Design review of a minibinder against an anti-sigma factor antagonist

This site asks a binder to cover exposed hydrophobic side chains and glycine-bearing stretches of helix while accommodating the serines and charged groups beside them. It belongs to the anti-sigma factor antagonist from Clostridiales Family XVII. Incertae Sedis. All structures and binding outcomes described here were computed, not measured.

Target sequence: MTIVHAVQGKTILVALRGELDLKTADPLREALDALVDRYSDKHLTIDLTDVEFIDSSGLGVLLGRYRRLKPTGRHLSLTGVRPAVRSVLELAGLDAIIPITDAPKGRSESITP

Starting binder sequence: MAKYQKLYNSLLKPDFAKLVKEMGLDTSAYDELIDYAAEKDPKVGKKIKRNAKKFEKYLKKKGYSEEETIAVVIRLILVFIRIYLGNN

Predicted structure:
């Protein structure tokens, strides 16, 4: 499990590589908690581009961080979500409370009208 | 739901799968939890039932054992219950 981060304005961007499962959930939880405590005024975006698989241990980490941030007015969002991982998030209902900000590949919505 | 309260309280903790195993739960737990959800909100109960079936197929394609699948599916059902019927 590789975890790297950068602070971009009001947001901590965290890029993950590997699978979000029982083996990786605790290290990820600890790393995210350390970051959100260190940057206590910032939102969190998790980049899942290099994540091909998630199970319920990973879902627990995401939901737990959402709940930790919410009382302080901070947001959690996900980006780079692959189709298989998106399907799992949707089956669990996390898409109802955690924004997934990925546009479909090949669509260029940042280009001027 | 009282019999699953300890499990629900452990939903976001690392020991969840161990707790499912210690309780000796099987697929009948899906039906009990789905029935609880349907009693509170029939639309939520129907959605959980459909989504749990899809998730079970997903896990089996990934090579999860029967025991692993049970714990992971129960956790998904409880996550869904928390989001749609509980405090987020």
């Amino acid at each position: 499990m590789t975890i790297v981060h950068a602070v971009q304005g009001k947001t901590i961007l965290v890029a993950l590589r590997g699978e979000l499962d029982l083996k990786t959930a605790d290290p990820l939880r600890e790393a995210l908690d350390a970051l959100v405590d260190r940057y206590s005024d910032k939102h969190l975006t998790i980049d899942l581009t290099d994540v091909e698989f998630i199970d319920s241990s990973g879902l627990g980490v995401l939901l737990g961080r959402y709940r930790r941030l919410k009382p302080t007015g901070r947001h959690l969002s996900l980006t780079g979500v692959r189709p298989a991982v998106r399907s799992v998030l949707e089956l669990a209902g996390l898409d109802a409370i955690i924004p997934i900000t990925d546009a479909p590949k090949g669509r260029s919505e940042s280009i001027t009208p | 739901m009282a019999k699953y309260q300890k499990l629900y309280n452990s939903l976001l903790k690392p020991d969840f799968a161990k707790l499912v195993k210690e309780m000796g739960l099987d697929t009948s737990a899906y039906d009990e939890l789905i029935d609880y959800a349907a009693e509170k909100d029939p639309k939520v109960g129907k959605k959980i039932k459909r989504n749990a079936k899809k998730f079970e197929k997903y896990l089996k394609k990934k090579g999860y054992s029967e025991e692993e699948t049970i714990a992971v599916v129960i956790r998904l059902i409880l996550v869904f219950i928390r989001i749609y019927l509980g405090n987020n």

The 88-residue starting design, which served as the first lead, met the target mainly through its fourth and fifth helices and several loop residues. Each candidate was made from the current lead and compared with it.

The first candidate had serine in place of Leu12 and phenylalanine in place of Tyr58, and ranked far lower. The binder's loop residue Leu12 had rested on target Gly60 and Leu63, and its Tyr58, in helix 4, on target Phe53 and Val88. The candidate could not be placed reliably on the target, and neither mutation could be blamed alone.

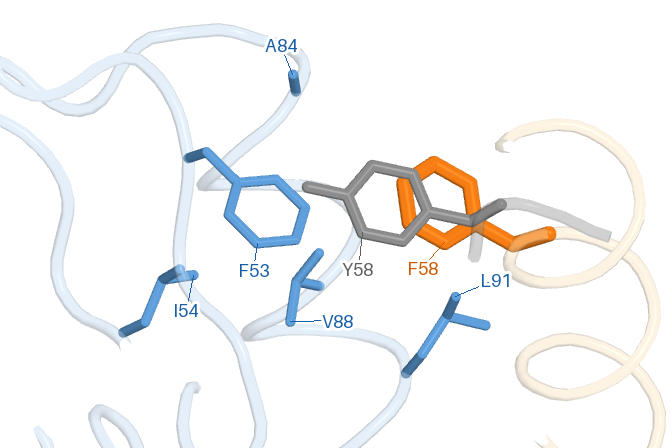
Phenylalanine in place of binder Tyr58 near target Phe53, Ile54 and Val88, with the old side chain gray, the new one orange and target residues blue. In every panel, a dashed line is a polar contact in that particular model; the text counts only contacts that most of the models share.

Aspartate in place of Leu12, with isoleucine in place of Ala71, was predicted to improve binding greatly. Binder Asp12 lay against target Gly60 and Gly64, formed a salt bridge with Arg65 and made a backbone hydrogen bond to Arg29. In helix 5, where alanine had made no steady contact, Ile71 only grazed target Leu22. The new charge pair seemed the likelier contributor, though the mutations were not separated. Both were carried forward.

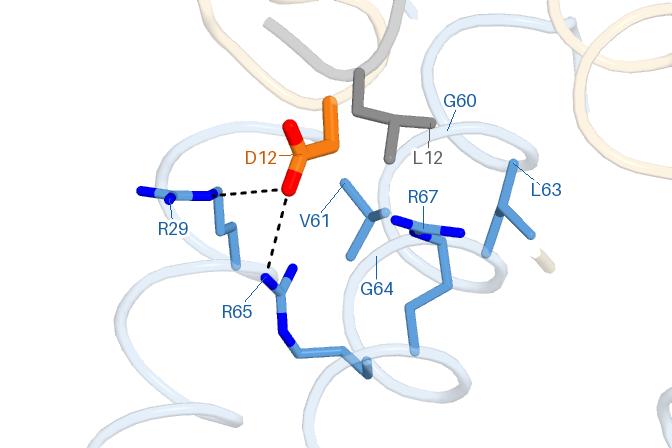
Aspartate in place of binder Leu12, with target Arg29, Gly60, Gly64 and Arg65.

With asparagine in place of Lys62, the modelled interface deteriorated sharply. In the current lead, this helix 4 lysine lay along target Phe53 and paired with Glu19. The candidate had no dependable binding geometry, plausibly because a short, neutral amide offered neither the lysine's hydrocarbon reach nor its charge.

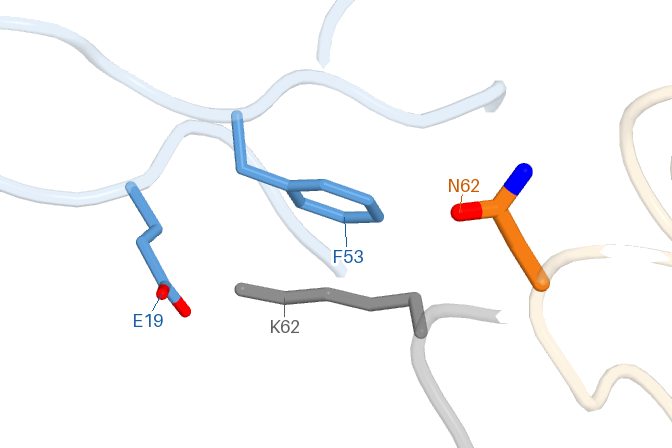
Asparagine in place of binder Lys62, with target Glu19 and Phe53.

Phenylalanine in place of Leu76 was computed to be highly favorable. From helix 5, the leucine had touched target Ala92, whereas the ring covered Leu91 as well, although binder Phe55 gave up its own contact with that leucine. A better fit to this hydrophobic patch probably explained the gain, and the candidate became the current lead.

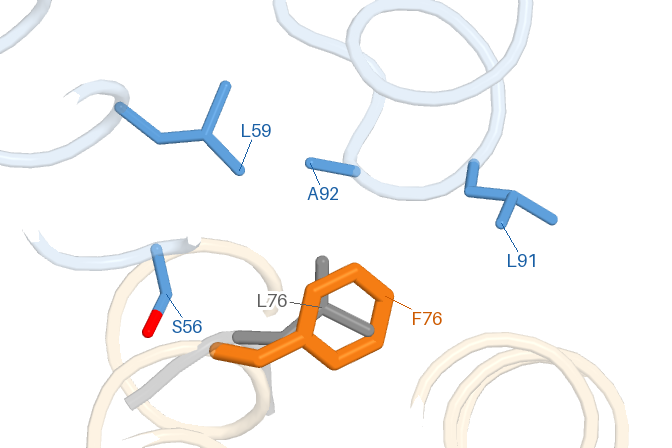
Phenylalanine in place of binder Leu76, with target Leu59, Leu91 and Ala92.

Asparagine in place of Asp12 was inferior by the score. The amide stayed against target Gly60 and Gly64 but lost the salt bridge to Arg65. Because the two side chains are nearly the same size, the comparison suggested that the negative charge itself was useful. Aspartate was retained.

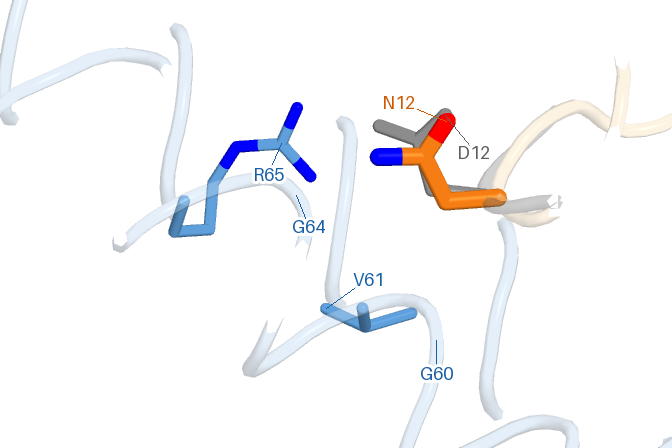
Asparagine in place of binder Asp12, with target Gly60, Gly64 and Arg65.

A candidate with serine in place of Ala2 and leucine in place of Phe76 ranked much lower. Binder position 2, in a loop, made no lasting target contact in either form. Leu76 kept target Ala92 but released Leu91, which binder Phe55 touched again. This mirrored the earlier single mutation at position 76, making the return to leucine the probable cause.

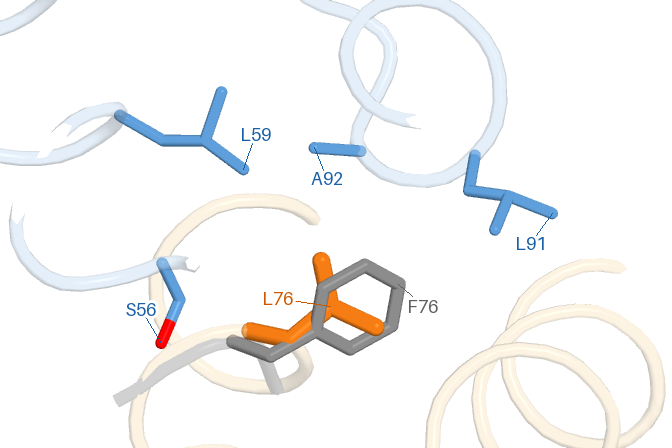
Leucine in place of binder Phe76, with target Leu59, Leu91 and Ala92.

Alanine in place of Phe55, together with phenylalanine in place of Lys62, was predicted to impair binding severely. In helix 4, binder Phe55 had covered target Asp55, Ser56 and Val88, while binder Lys62 had engaged target Glu19 and Phe53. No trustworthy complex emerged. The loss of the ring at 55, the loss of the lysine, or both could have been responsible.

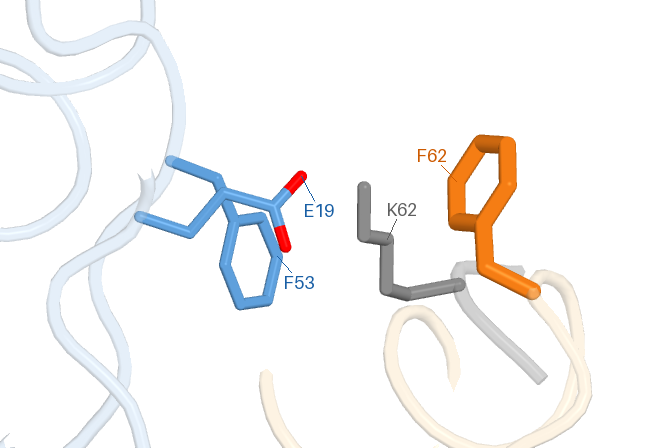
Phenylalanine in place of binder Lys62, overlaid on the earlier design's pose beside target Glu19 and Phe53.

Glutamate in place of Tyr64 was computed to be strongly unfavorable. This loop tyrosine had leaned on target Phe53 and Asp55 and hydrogen-bonded to the latter. Glutamate lost those contacts and brought a negative charge close to the same aspartate, so repulsion probably compounded the lost packing.

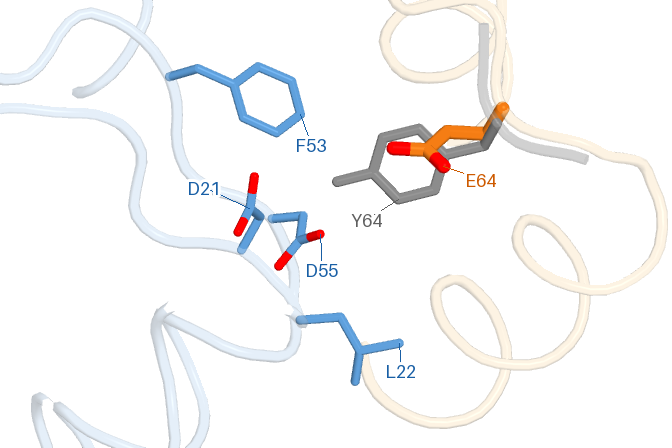
Glutamate in place of binder Tyr64, with target Asp21, Phe53 and Asp55.

With asparagine in place of Val72, the modelled interface improved. The helix 5 valine had touched target Leu22 and Asp55, with a backbone hydrogen bond to Ser56. Asparagine left Leu22, kept the rest and added hydrogen bonds to the backbone and side chain of target Ser56. Elsewhere, binder Pro14 gained contact with target Asp26, binder Glu68 left target Leu22, and binder Arg75 lost its hydrogen bond to target Ser57. Satisfying the polar groups of Ser56 apparently outweighed the losses, and Asn72 joined the current lead.

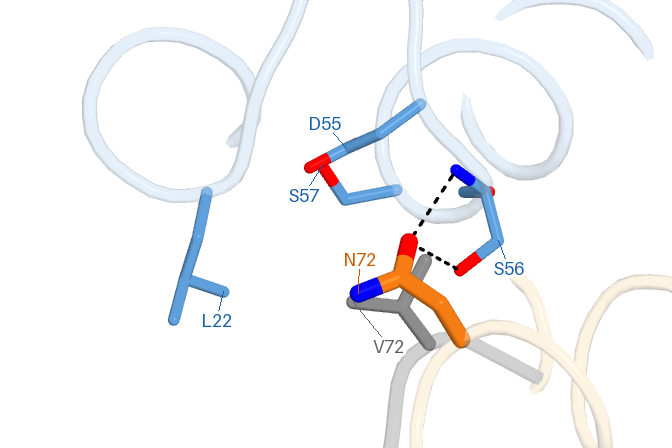
Asparagine in place of binder Val72, with target Leu22, Asp55, Ser56 and Ser57.

Isoleucine in place of Phe76 ranked about level with the current lead. It covered target Leu91 and Ala92 and also reached Leu59, amid small gains and losses elsewhere. An aromatic ring therefore seemed unnecessary. What isoleucine shared with phenylalanine, and leucine had lacked in the direct comparisons, was contact with target Leu91. Phenylalanine stayed.

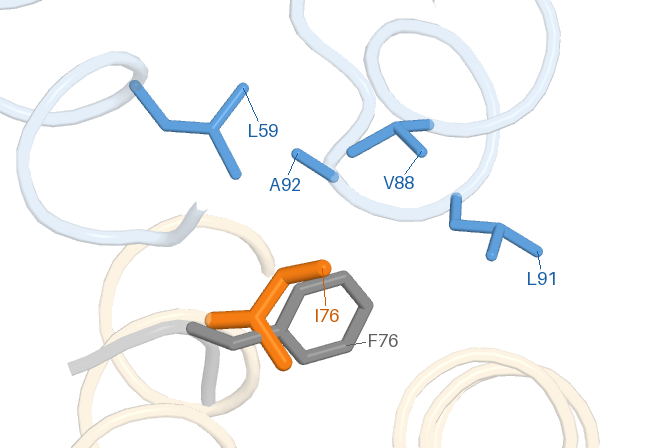
Isoleucine in place of binder Phe76, with target Leu59, Val88, Leu91 and Ala92.

Serine in place of Asn72, combined with tyrosine in place of Arg75, was far inferior by the score. Binder Ser72 still hydrogen-bonded to target Ser56, but lost the asparagine's bond to that residue's backbone and its packing on Asp55 and Ser56. A turn along helix 5, Tyr75 kept contact with target Ser56 and Ser57 and extended onto Gly60, which binder Asp12 vacated. Either change might have caused the decline.

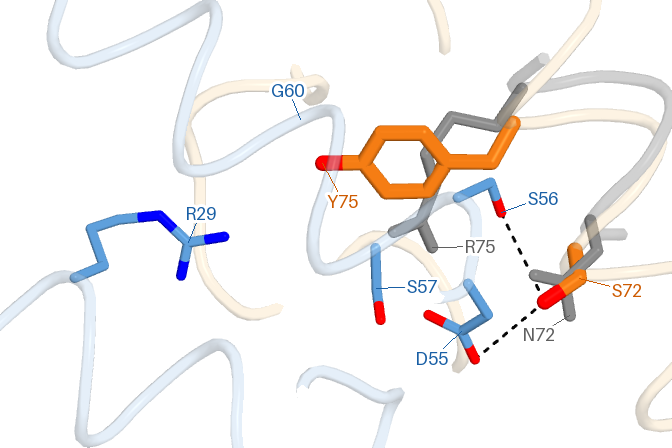
Serine in place of binder Asn72 and tyrosine in place of binder Arg75, with target Asp55, Ser56, Ser57 and Gly60.

Phenylalanine in place of Tyr64 left predicted binding essentially unchanged. The ring still sat on target Phe53 and Asp55 without the hydroxyl's hydrogen bond, and the salt bridge from binder Lys62 to target Glu19 also disappeared. This suggested that packing mattered more here than either polar link. The current lead kept its tyrosine.

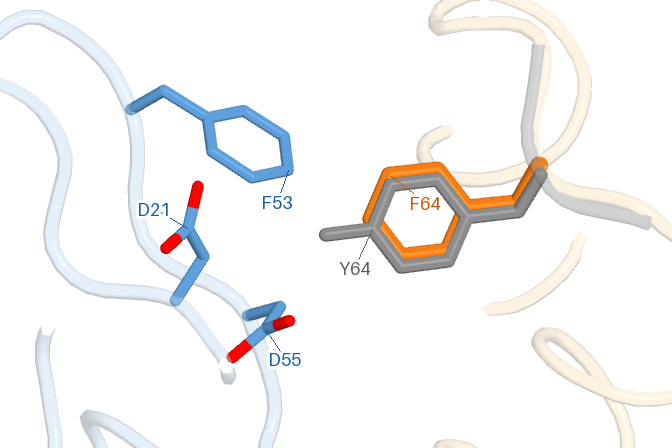
Phenylalanine in place of binder Tyr64, with target Asp21, Phe53 and Asp55.

Serine in place of Asn51 and glutamate in place of Phe76 were together computed to be very unfavorable. Binder Asn51, in helix 4, had touched target Leu91 and hydrogen-bonded to its backbone. The candidate's position on the target was too uncertain to assign contacts. Burying a carboxylate against target Leu91 and Ala92 would be expected to be costly, but shortening the binder's residue 51 may also have mattered.

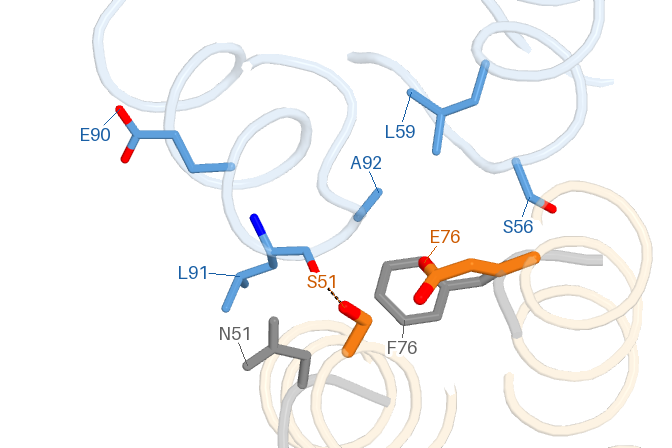
Glutamate in place of binder Phe76 and serine in place of binder Asn51, with target Leu59, Glu90, Leu91 and Ala92.

With tyrosine in place of Arg75 and leucine in place of Ile83, the modelled interface deteriorated greatly. Leu83, in helix 5, preserved the contacts with target Gly93, Leu94 and Ile97. Binder Tyr75 traded target Ser57 for Gly60, while binder Asp12 lost both Gly60 and its salt bridge to target Arg65, and binder Pro14 left target Asp26. Crowding of that binder loop by tyrosine would fit both candidates that carried it, although the mutation was never tested alone.

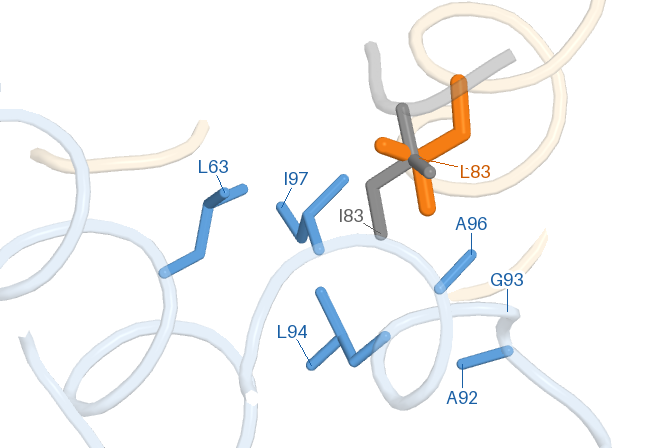
Leucine in place of binder Ile83, with target Gly93, Leu94 and Ile97.

Methionine in place of Phe80 was computed to be roughly neutral. At this helix 5 position, the ring had touched target Leu91 and Ala92. Methionine kept only Ala92, while binder Phe76 gained target Leu59, perhaps in compensation. The mutation was not adopted.

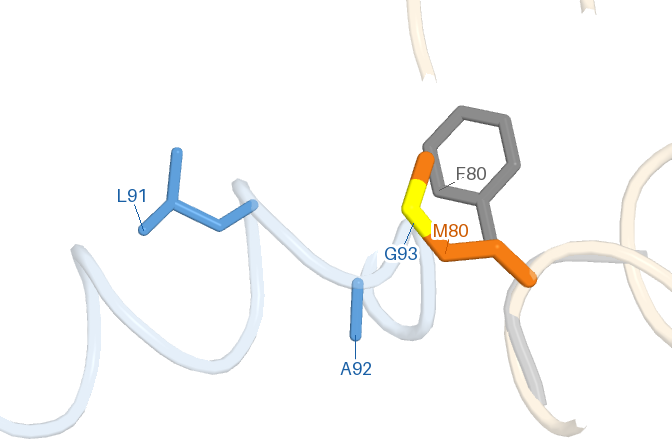
Methionine in place of binder Phe80, with target Leu91, Ala92 and Gly93.

Arginine in place of Lys62, along with methionine in place of Phe80, was comparable to the current lead by the score. Arginine reproduced the lysine's salt bridge to target Glu19 and its contact with Phe53, and methionine behaved as it had alone. Either long, basic side chain thus appeared to suit binder position 62. Neither mutation was carried forward.

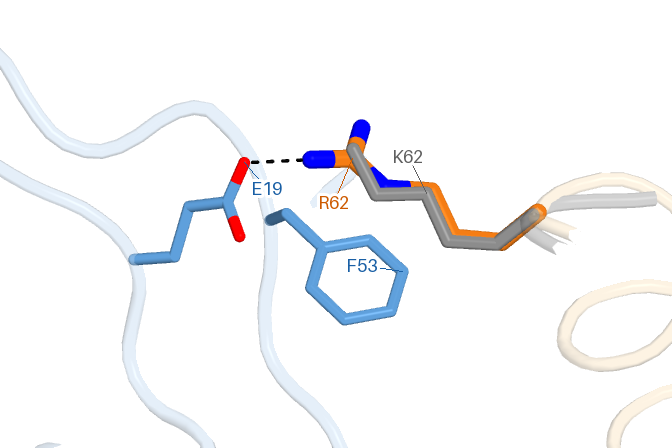
Arginine in place of binder Lys62, with target Glu19 and Phe53.

The best design overall carried Asp12, Ile71, Asn72 and Phe76. It ranked far higher than the start, and its interface was predicted with confidence.

Final binder sequence: MAKYQKLYNSLDKPDFAKLVKEMGLDTSAYDELIDYAAEKDPKVGKKIKRNAKKFEKYLKKKGYSEEETIINVIRFILVFIRIYLGNN

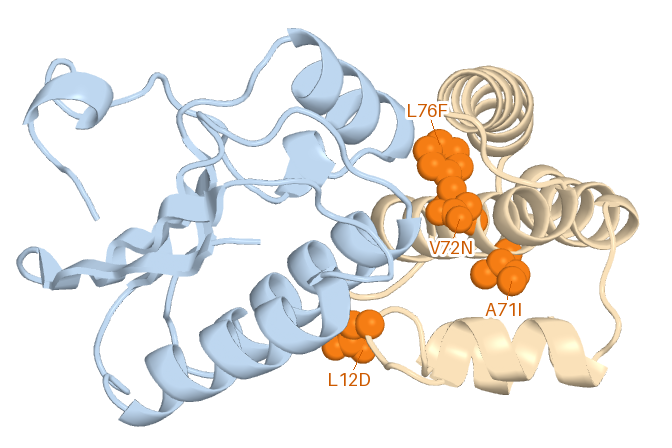
The whole final complex, with the target pale blue, the binder pale orange and the side chains that differ from the start as orange spheres.

Taken together, the predictions favored hydrophobic coverage of target Leu91 and Ala92, supplied by phenylalanine or isoleucine at binder position 76, with phenylalanine or methionine nearby at 80. Among polar contacts, they favored aspartate at binder position 12, facing target Arg65, and asparagine at 72, facing target Ser56. Around target Phe53 they favored lysine or arginine at binder position 62 and an aromatic ring at 64, with or without a hydroxyl. Binder Asn51, Phe55, Tyr58, Arg75 and Ile83 also lined the interface, but were changed only in pairs of mutations, so their individual importance remained unresolved, as did that of Ile71.

The predictions argued against neutralizing binder position 12, shortening 62 to asparagine, returning 76 to leucine, or placing an acid at 64 beside target Asp55. With less certainty, since the evidence came from paired mutations, they also argued against glutamate at binder position 76 and tyrosine at 75.